User: The target is a SufE family protein from Chloroflexota.

Target sequence: MERLMTPKDYLETIAEDLADLTREEKLLTLRDYGEQLPPMDDTLKTEENMVPGCASATYIVCHHNPDGTLHFIGDSQSFISKGYIYVLTQAFNGCTPQELANSQDYVQAFAEKTGVRLSMIASRANVFERIYHFMQMKALAQ

Starting nanobody, numbered sequentially along the chain: DVQLQASGGGSVQAGGSLRLSCVASQNLSGFVSRGWYRQVPGSQRERVALIIGSVPVYAGSVEGRFTISRDNAKNSIYLQMNNLKPEDSAVYYCRALLRKEYWGQGTQVTVSS

Predicted starting complex, target first:
Amino acid sequence: MERLMTPKDYLETIAEDLADLTREEKLLTLRDYGEQLPPMDDTLKTEENMVPGCASATYIVCHHNPDGTLHFIGDSQSFISKGYIYVLTQAFNGCTPQELANSQDYVQAFAEKTGVRLSMIASRANVFERIYHFMQMKALAQ
Amino acid sequence: DVQLQASGGGSVQAGGSLRLSCVASQNLSGFVSRGWYRQVPGSQRERVALIIGSVPVYAGSVEGRFTISRDNAKNSIYLQMNNLKPEDSAVYYCRALLRKEYWGQGTQVTVSS
Repeated sequence: MERLMTPKDYLETIAEDLADLTREEKLLTLRDYGEQLPPMDDTLKTEENMVPGCASATYIVCHHNPDGTLHFIGDSQSFISKGYIYVLTQAFNGCTPQELANSQDYVQAFAEKTGVRLSMIASRANVFERIYHFMQMKALAQ
Repeated sequence: DVQLQASGGGSVQAGGSLRLSCVASQNLSGFVSRGWYRQVPGSQRERVALIIGSVPVYAGSVEGRFTISRDNAKNSIYLQMNNLKPEDSAVYYCRALLRKEYWGQGTQVTVSS
């Protein structure tokens, strides 16, 4: 049985797949990814689960699996943020807290390489990293 | 685990057409990307065509001649290859990406002058 990709390898592979897309195609891809997120139970949409500093309501919940690995679920009112959540949860679900904590450079490199982070709206320019940092905070609180 | 089975290869003369199929053991609708690579012995695999989310992307050498498509109900992706050239001769591999990369066993395409 092949092992899951590390967060580093996963993020780099996705960035490579996106390399030939136009900016508009990358945005459509994020929308398509976000459509794969299951709807979040409204009882989980609390202030404690809300990512601070996002223009659109964005939520992350963290569960610890019995083996010490992490499982995130998330939702947002923004289709772009839903796409970011999809990428981040695919990268980090099943990882250890240490792997999550050590991935800042890979998350930043992904955001830079995909180009969608460089929107003309400053608050959208760093939402991907904001969600990642909130995931780190939720993992510690558990 | 996901298993991928590639088929549809064969021998054709230049200018001909082939349609490759790849059938997955489970639904592919949630996959990050899926598509086709090809390899000539002694060379690295190269990307031919991908569907990324719902967006198709093609290598420049095949754009306009090849069309990638999918049928999620049949757990399948396809590659329609038209106006084939001898340089298209290769083993064609399907690939799907979710939490890891899954590869099919390959199907040989041979295009003669």

Expert: Every structure and binding outcome here is a prediction from modelling, not a measurement.

User: Does V32A/I52P leave the nanobody's affinity intact?

Expert: Predicted affinity actually increases, so this variant becomes the running best. In CDR1, the smaller A32 gives up V32's packing on target I14 but keeps its packing and backbone hydrogen bond with target Y33. In CDR2, P52 rests on target L18, where I52 met D17 and L21. Compact side chains may let the loops sit closer, though neither replacement is tested alone.

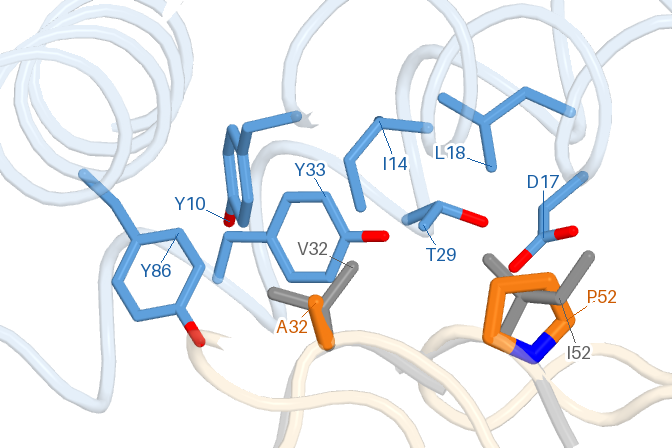
V32A/I52P near target I14, D17, L18 and Y33, with old side chains gray, new ones orange and target residues blue. In every panel, a dashed line is a polar contact in that particular model; a bond that most other predictions lack is treated as absent in the text.

User: Say what P56L/K100N does to the interaction.

Expert: It is predicted to tighten it, and both replacements carry forward. In CDR3, K100's salt bridge to target E2 gives way to N100 hydrogen bonds with E2 and the M5 backbone, plus packing on E2 and L4. Binder Y102 also engages E2. A short amide plausibly suits this loop's exposed backbone. In CDR2, P56 grazed target L21, and L56 has no lasting contact.

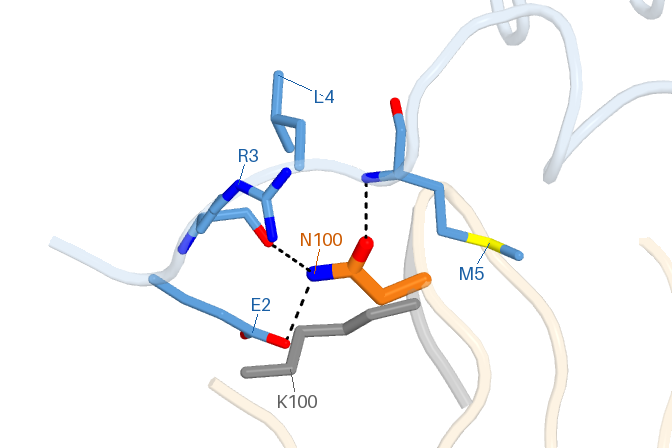
K100N beside target E2, R3, L4 and M5.

User: What's the effect of S29F/Y102V on binding?

Expert: Negative, by prediction. In CDR1, F29 packs on target Q36, which serine only brushed. But V102 lacks tyrosine's reach and hydroxyl, so the packing and hydrogen bond with target E2 go, as does binder N100's bond to E2. Those losses probably outweigh the gain.

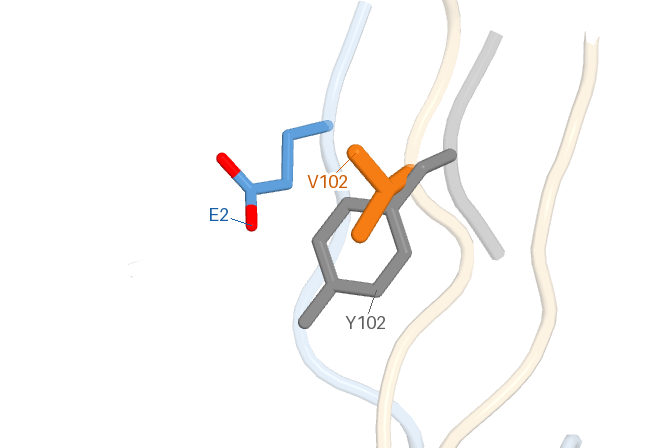
Y102V beside target E2.

User: Does affinity survive A32I/R95S?

Expert: No, predicted affinity drops. I32 reaches target I14 but loses alanine's backbone hydrogen bonds to Y33 and Y86. In CDR3, the short, uncharged S95 cannot replace arginine's salt bridge to target D17. Either loss could be responsible.

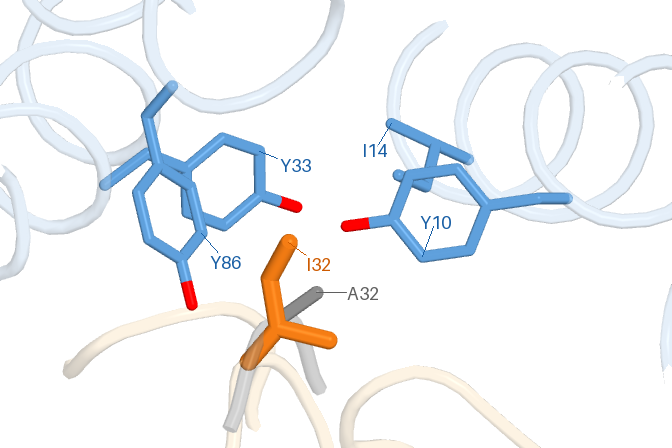
A32I among target Y10, I14, Y33 and Y86.

User: Say what S33Q/Y102K does to the interaction.

Expert: It loosens it greatly in the model. In CDR1, Q33 hydrogen-bonds to target D17 as serine did, but binder R95 loses its salt bridge there, perhaps crowded out by the longer side chain. K102 hardly reaches target E2 despite its opposite charge, forfeiting tyrosine's hydrogen bond and packing.

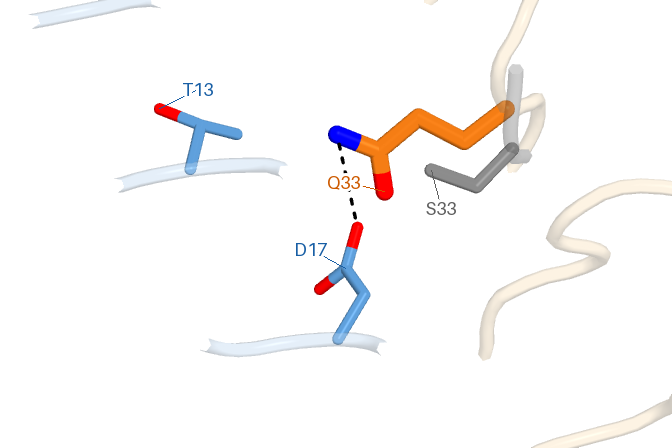
S33Q beside target T13 and D17.

User: What's the effect of L97Y/R99I?

Expert: Negative, and strongly so in the prediction. In CDR3, Y97 extends leucine's packing on target T13 and I14 to M5, Y10 and D17. It also hydrogen-bonds to D17, possibly displacing binder R95, whose salt bridge disappears. I99 trades arginine's hydrogen bond to the target N93 backbone for a backbone bond with M5. Extra contacts need not mean a better fit.

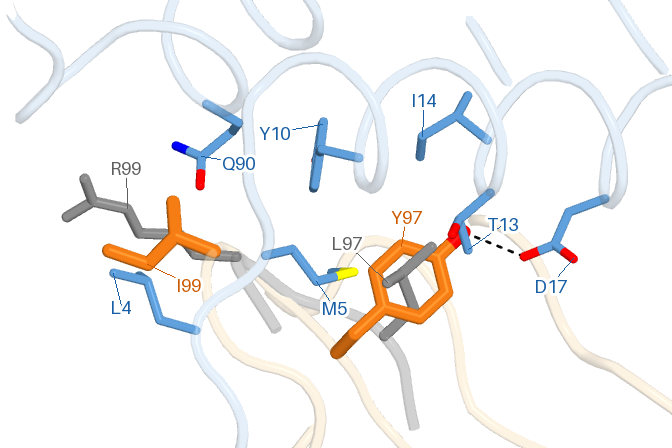
L97Y/R99I near target M5, Y10, T13, I14 and D17.

User: Does F31I/L98Y leave affinity intact?

Expert: Yes, predicted affinity is about the same, and the running best stands. Position 31 in CDR1 only skims target Y86 with either side chain. In CDR3, L98 brushed target Y10, Y86 and Q90, and Y98 brushes just Y10. Both side chains seem peripheral.

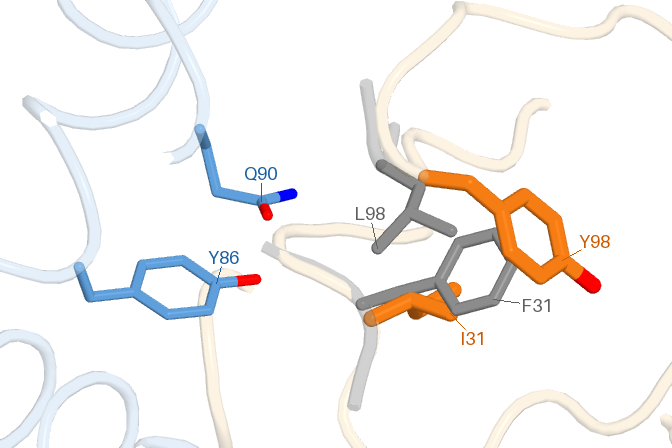
F31I/L98Y near target Y86 and Q90.

User: Say what S33A/L50K/L97G does to the interaction.

Expert: It is predicted to loosen it severely, and the model finds no reliable binding arrangement. The new contacts are therefore unknown. Alanine removes the hydroxyl that bonded to target D17, lysine replaces a CDR2 leucine that lay against D17, and glycine removes the side chain covering target T13 and I14. All three disturb one helix, so the blame cannot be divided.

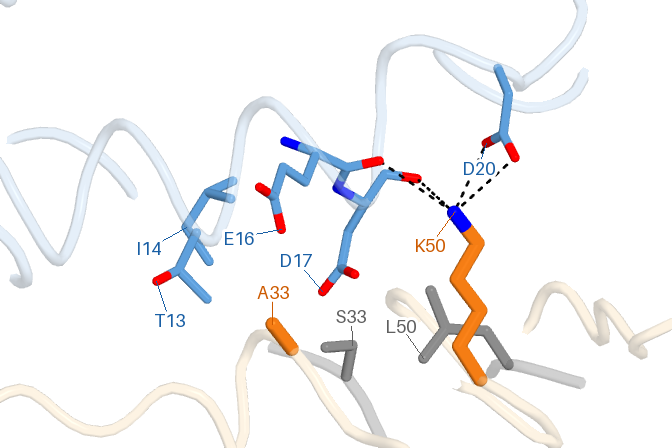
S33A and L50K near target T13, I14, E16, D17 and D20.

User: What's the effect of A32P/S54T?

Expert: Neutral, as modelled, so neither is kept. P32 still packs on target Y33 and Y86, although the backbone hydrogen bonds from binder positions 30 and 32 to Y86 are lost. In CDR2, T54 retains a hydroxyl, preserving both of serine's hydrogen bonds to target D32 while adding some packing.

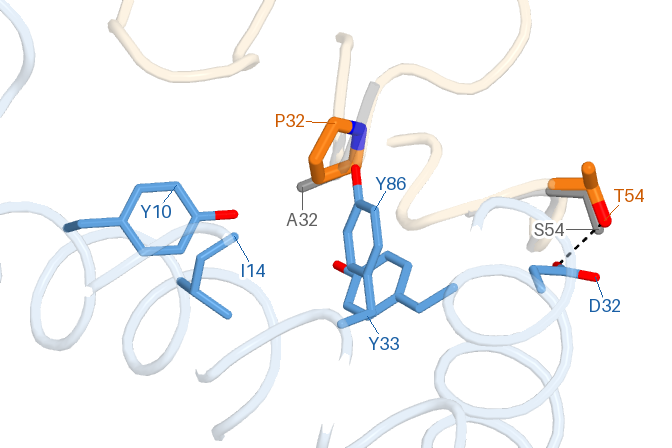
A32P/S54T near target D32, Y33 and Y86.

User: Does affinity hold with L50Y/G53S/R95H?

Expert: No, predicted affinity falls sharply. Y50 still packs on target D17 and adds a bond to its backbone. In CDR2, S53 packs on target T29 and D32 and hydrogen-bonds to D32, where glycine made only light contact. However, the shorter, mostly neutral H95 loses the salt bridge to D17, and binder S33 lets go of D17 too. Stripping that carboxylate of its partners is a likely cost.

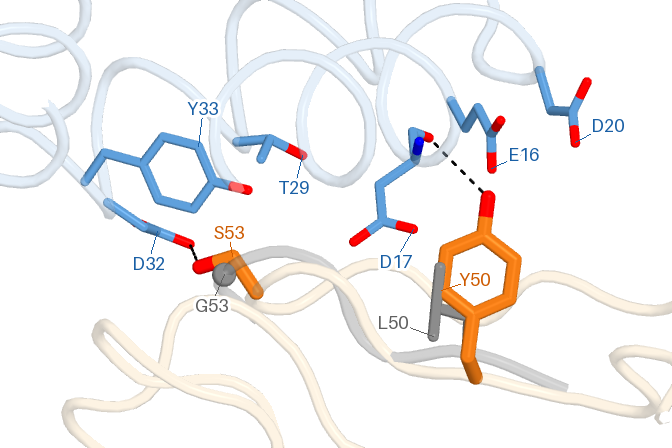
L50Y/G53S near target D17, T29 and D32.

User: Say what L97I/E101G does to the interaction.

Expert: The model has it loosening. I97 keeps leucine's packing on target T13 but loses I14, suggesting that its shape fits this helix less well. E101 in CDR3 only grazed target M5 and T13, and G101 grazes M5 alone, though glycine might also make the loop floppier.

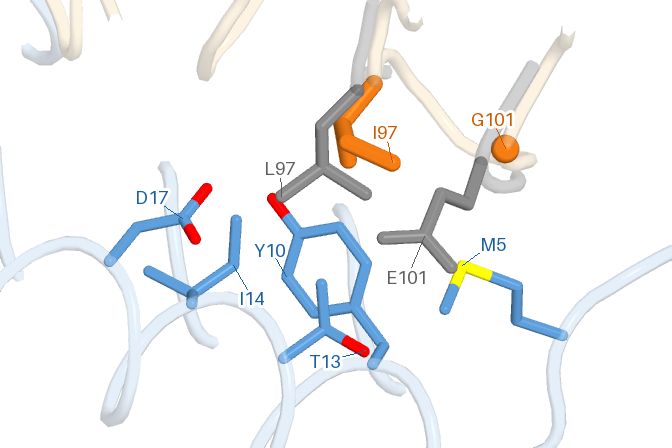
L97I/E101G near target M5, T13 and I14.

User: What's the effect of A32P/S54F?

Expert: Negative, according to the prediction. P32 behaves as before. F54 packs on target D32 and keeps the backbone hydrogen bond, but loses the side-chain one. Since A32P/S54T holds steady and differs only here, the drop points to position 54, where a small hydroxyl-bearing residue apparently suits the aspartate better than a ring.

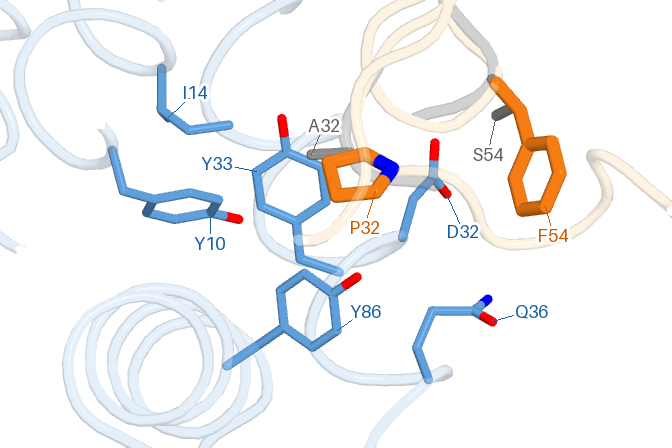
A32P/S54F near target D32, Y33 and Y86.

User: Does G30D/L98V/Y102R leave affinity intact?

Expert: No, predicted affinity drops steeply. In CDR1, D30 loses glycine's backbone hydrogen bond to target Y86, while V98 stays as marginal as leucine. R102 abandons tyrosine's hold on target E2, and binder N100 loses its bonds to E2 and M5. As with lysine, positive charge at 102 appears to be no substitute for tyrosine.

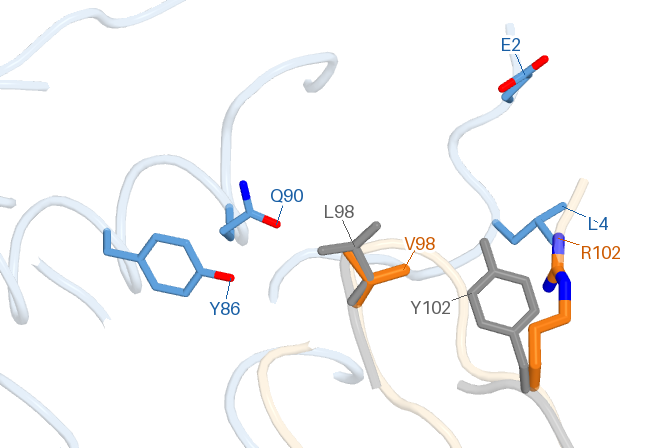
L98V/Y102R near target E2, L4, Y86 and Q90.

User: Say what A32V/G53T does to the interaction.

Expert: It is predicted to loosen it greatly. V32 packs on target Y33 and Y86 but lacks alanine's backbone hydrogen bonds to them. T53 turns glycine's light touch into packing on target D32 and Y33 and a hydrogen bond to D32. The contacts hardly explain so large a fall, though two branched side chains might crowd Y33.

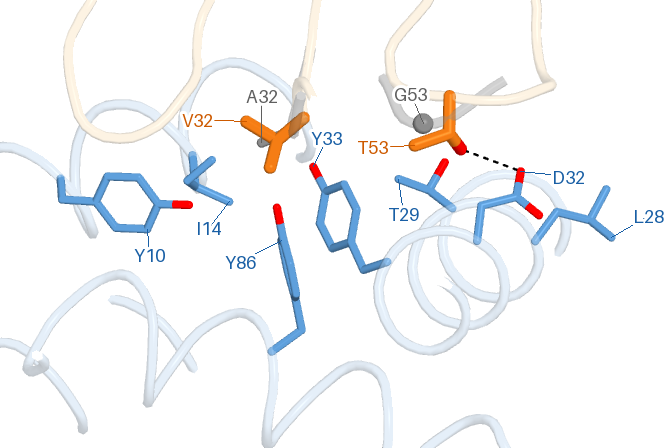
A32V/G53T near target T29, D32, Y33 and Y86.

User: What's the effect of L56Y/L97F/E101V?

Expert: Positive in the model, making this the running best. F97 keeps leucine's packing on target T13 and I14 and adds Y10. Unlike tyrosine, it has no hydroxyl to compete for target D17, and binder R95 keeps its salt bridge. Y56 stays off the target like L56, and V101 skims target M5 and T13 like E101. Binder D1 and R47 gain hydrogen bonds to target E2 and D17 respectively, while G30 loses its bond to Y86. F97 is the likeliest contributor, but it is not isolated.

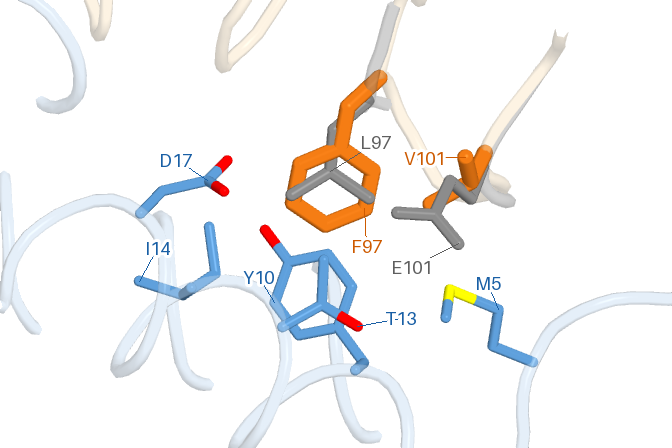
L97F/E101V near target M5, Y10, T13, I14 and D17.

User: Does G30I/V101I leave affinity intact?

Expert: Yes, predicted affinity is essentially unchanged, so the running best stays. I30 only brushes target Q36 and Y86, as glycine now does. The longer I101 packs on target M5 and T13, which valine merely skimmed, but this brings no clear benefit.

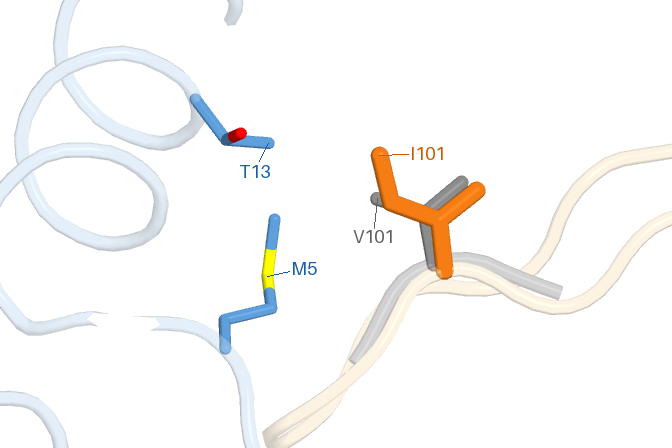
V101I beside target M5 and T13.

User: Which design comes out best, and what does this target want?

Expert: The best carries V32A/I52P/L56Y/L97F/K100N/E101V and is predicted to bind far better than the start, with a confidently modelled interface.

Its sequence: DVQLQASGGGSVQAGGSLRLSCVASQNLSGFASRGWYRQVPGSQRERVALIPGSVYVYAGSVEGRFTISRDNAKNSIYLQMNNLKPEDSAVYYCRAFLRNVYWGQGTQVTVSS

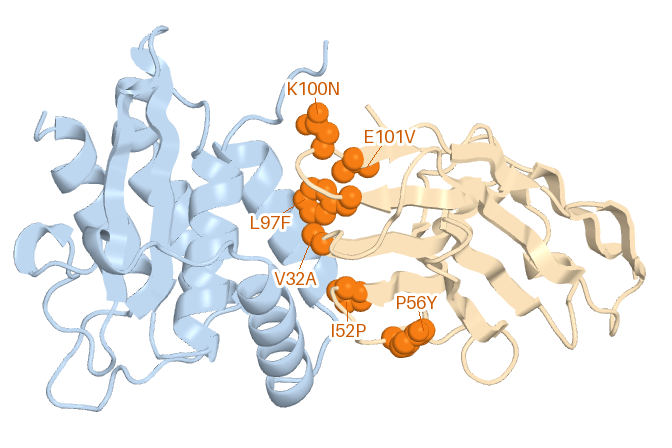
The whole final complex, with the target pale blue, the binder pale orange and side chains that differ from the start as orange spheres.

The predictions favor surrounding target D17 with binder R95 for a salt bridge, S33 for a hydrogen bond and L50 for packing, while framework R47 pairs with target D20. Beside these, they favor a nonpolar ring at binder 97 against target Y10, T13 and I14. Binder N100 and Y102 hold the target's N-terminal loop around E2, and R99 reaches target Q90 and N93.

Along target D32 and Y33, they favor small residues: alanine at binder 32, with proline tolerated, glycine at 53, and serine or threonine at 54. Nonpolar P52, V55 and V57 cover target L21 and E25. Binder positions 30, 31, 98 and 101 tolerate some variation.

Since replacements come in groups, most individual preferences remain inferences. On that footing, the predictions argue against removing or crowding R95, replacing Y102, putting branched side chains at 32, enlarging 53, or placing a ring at 54.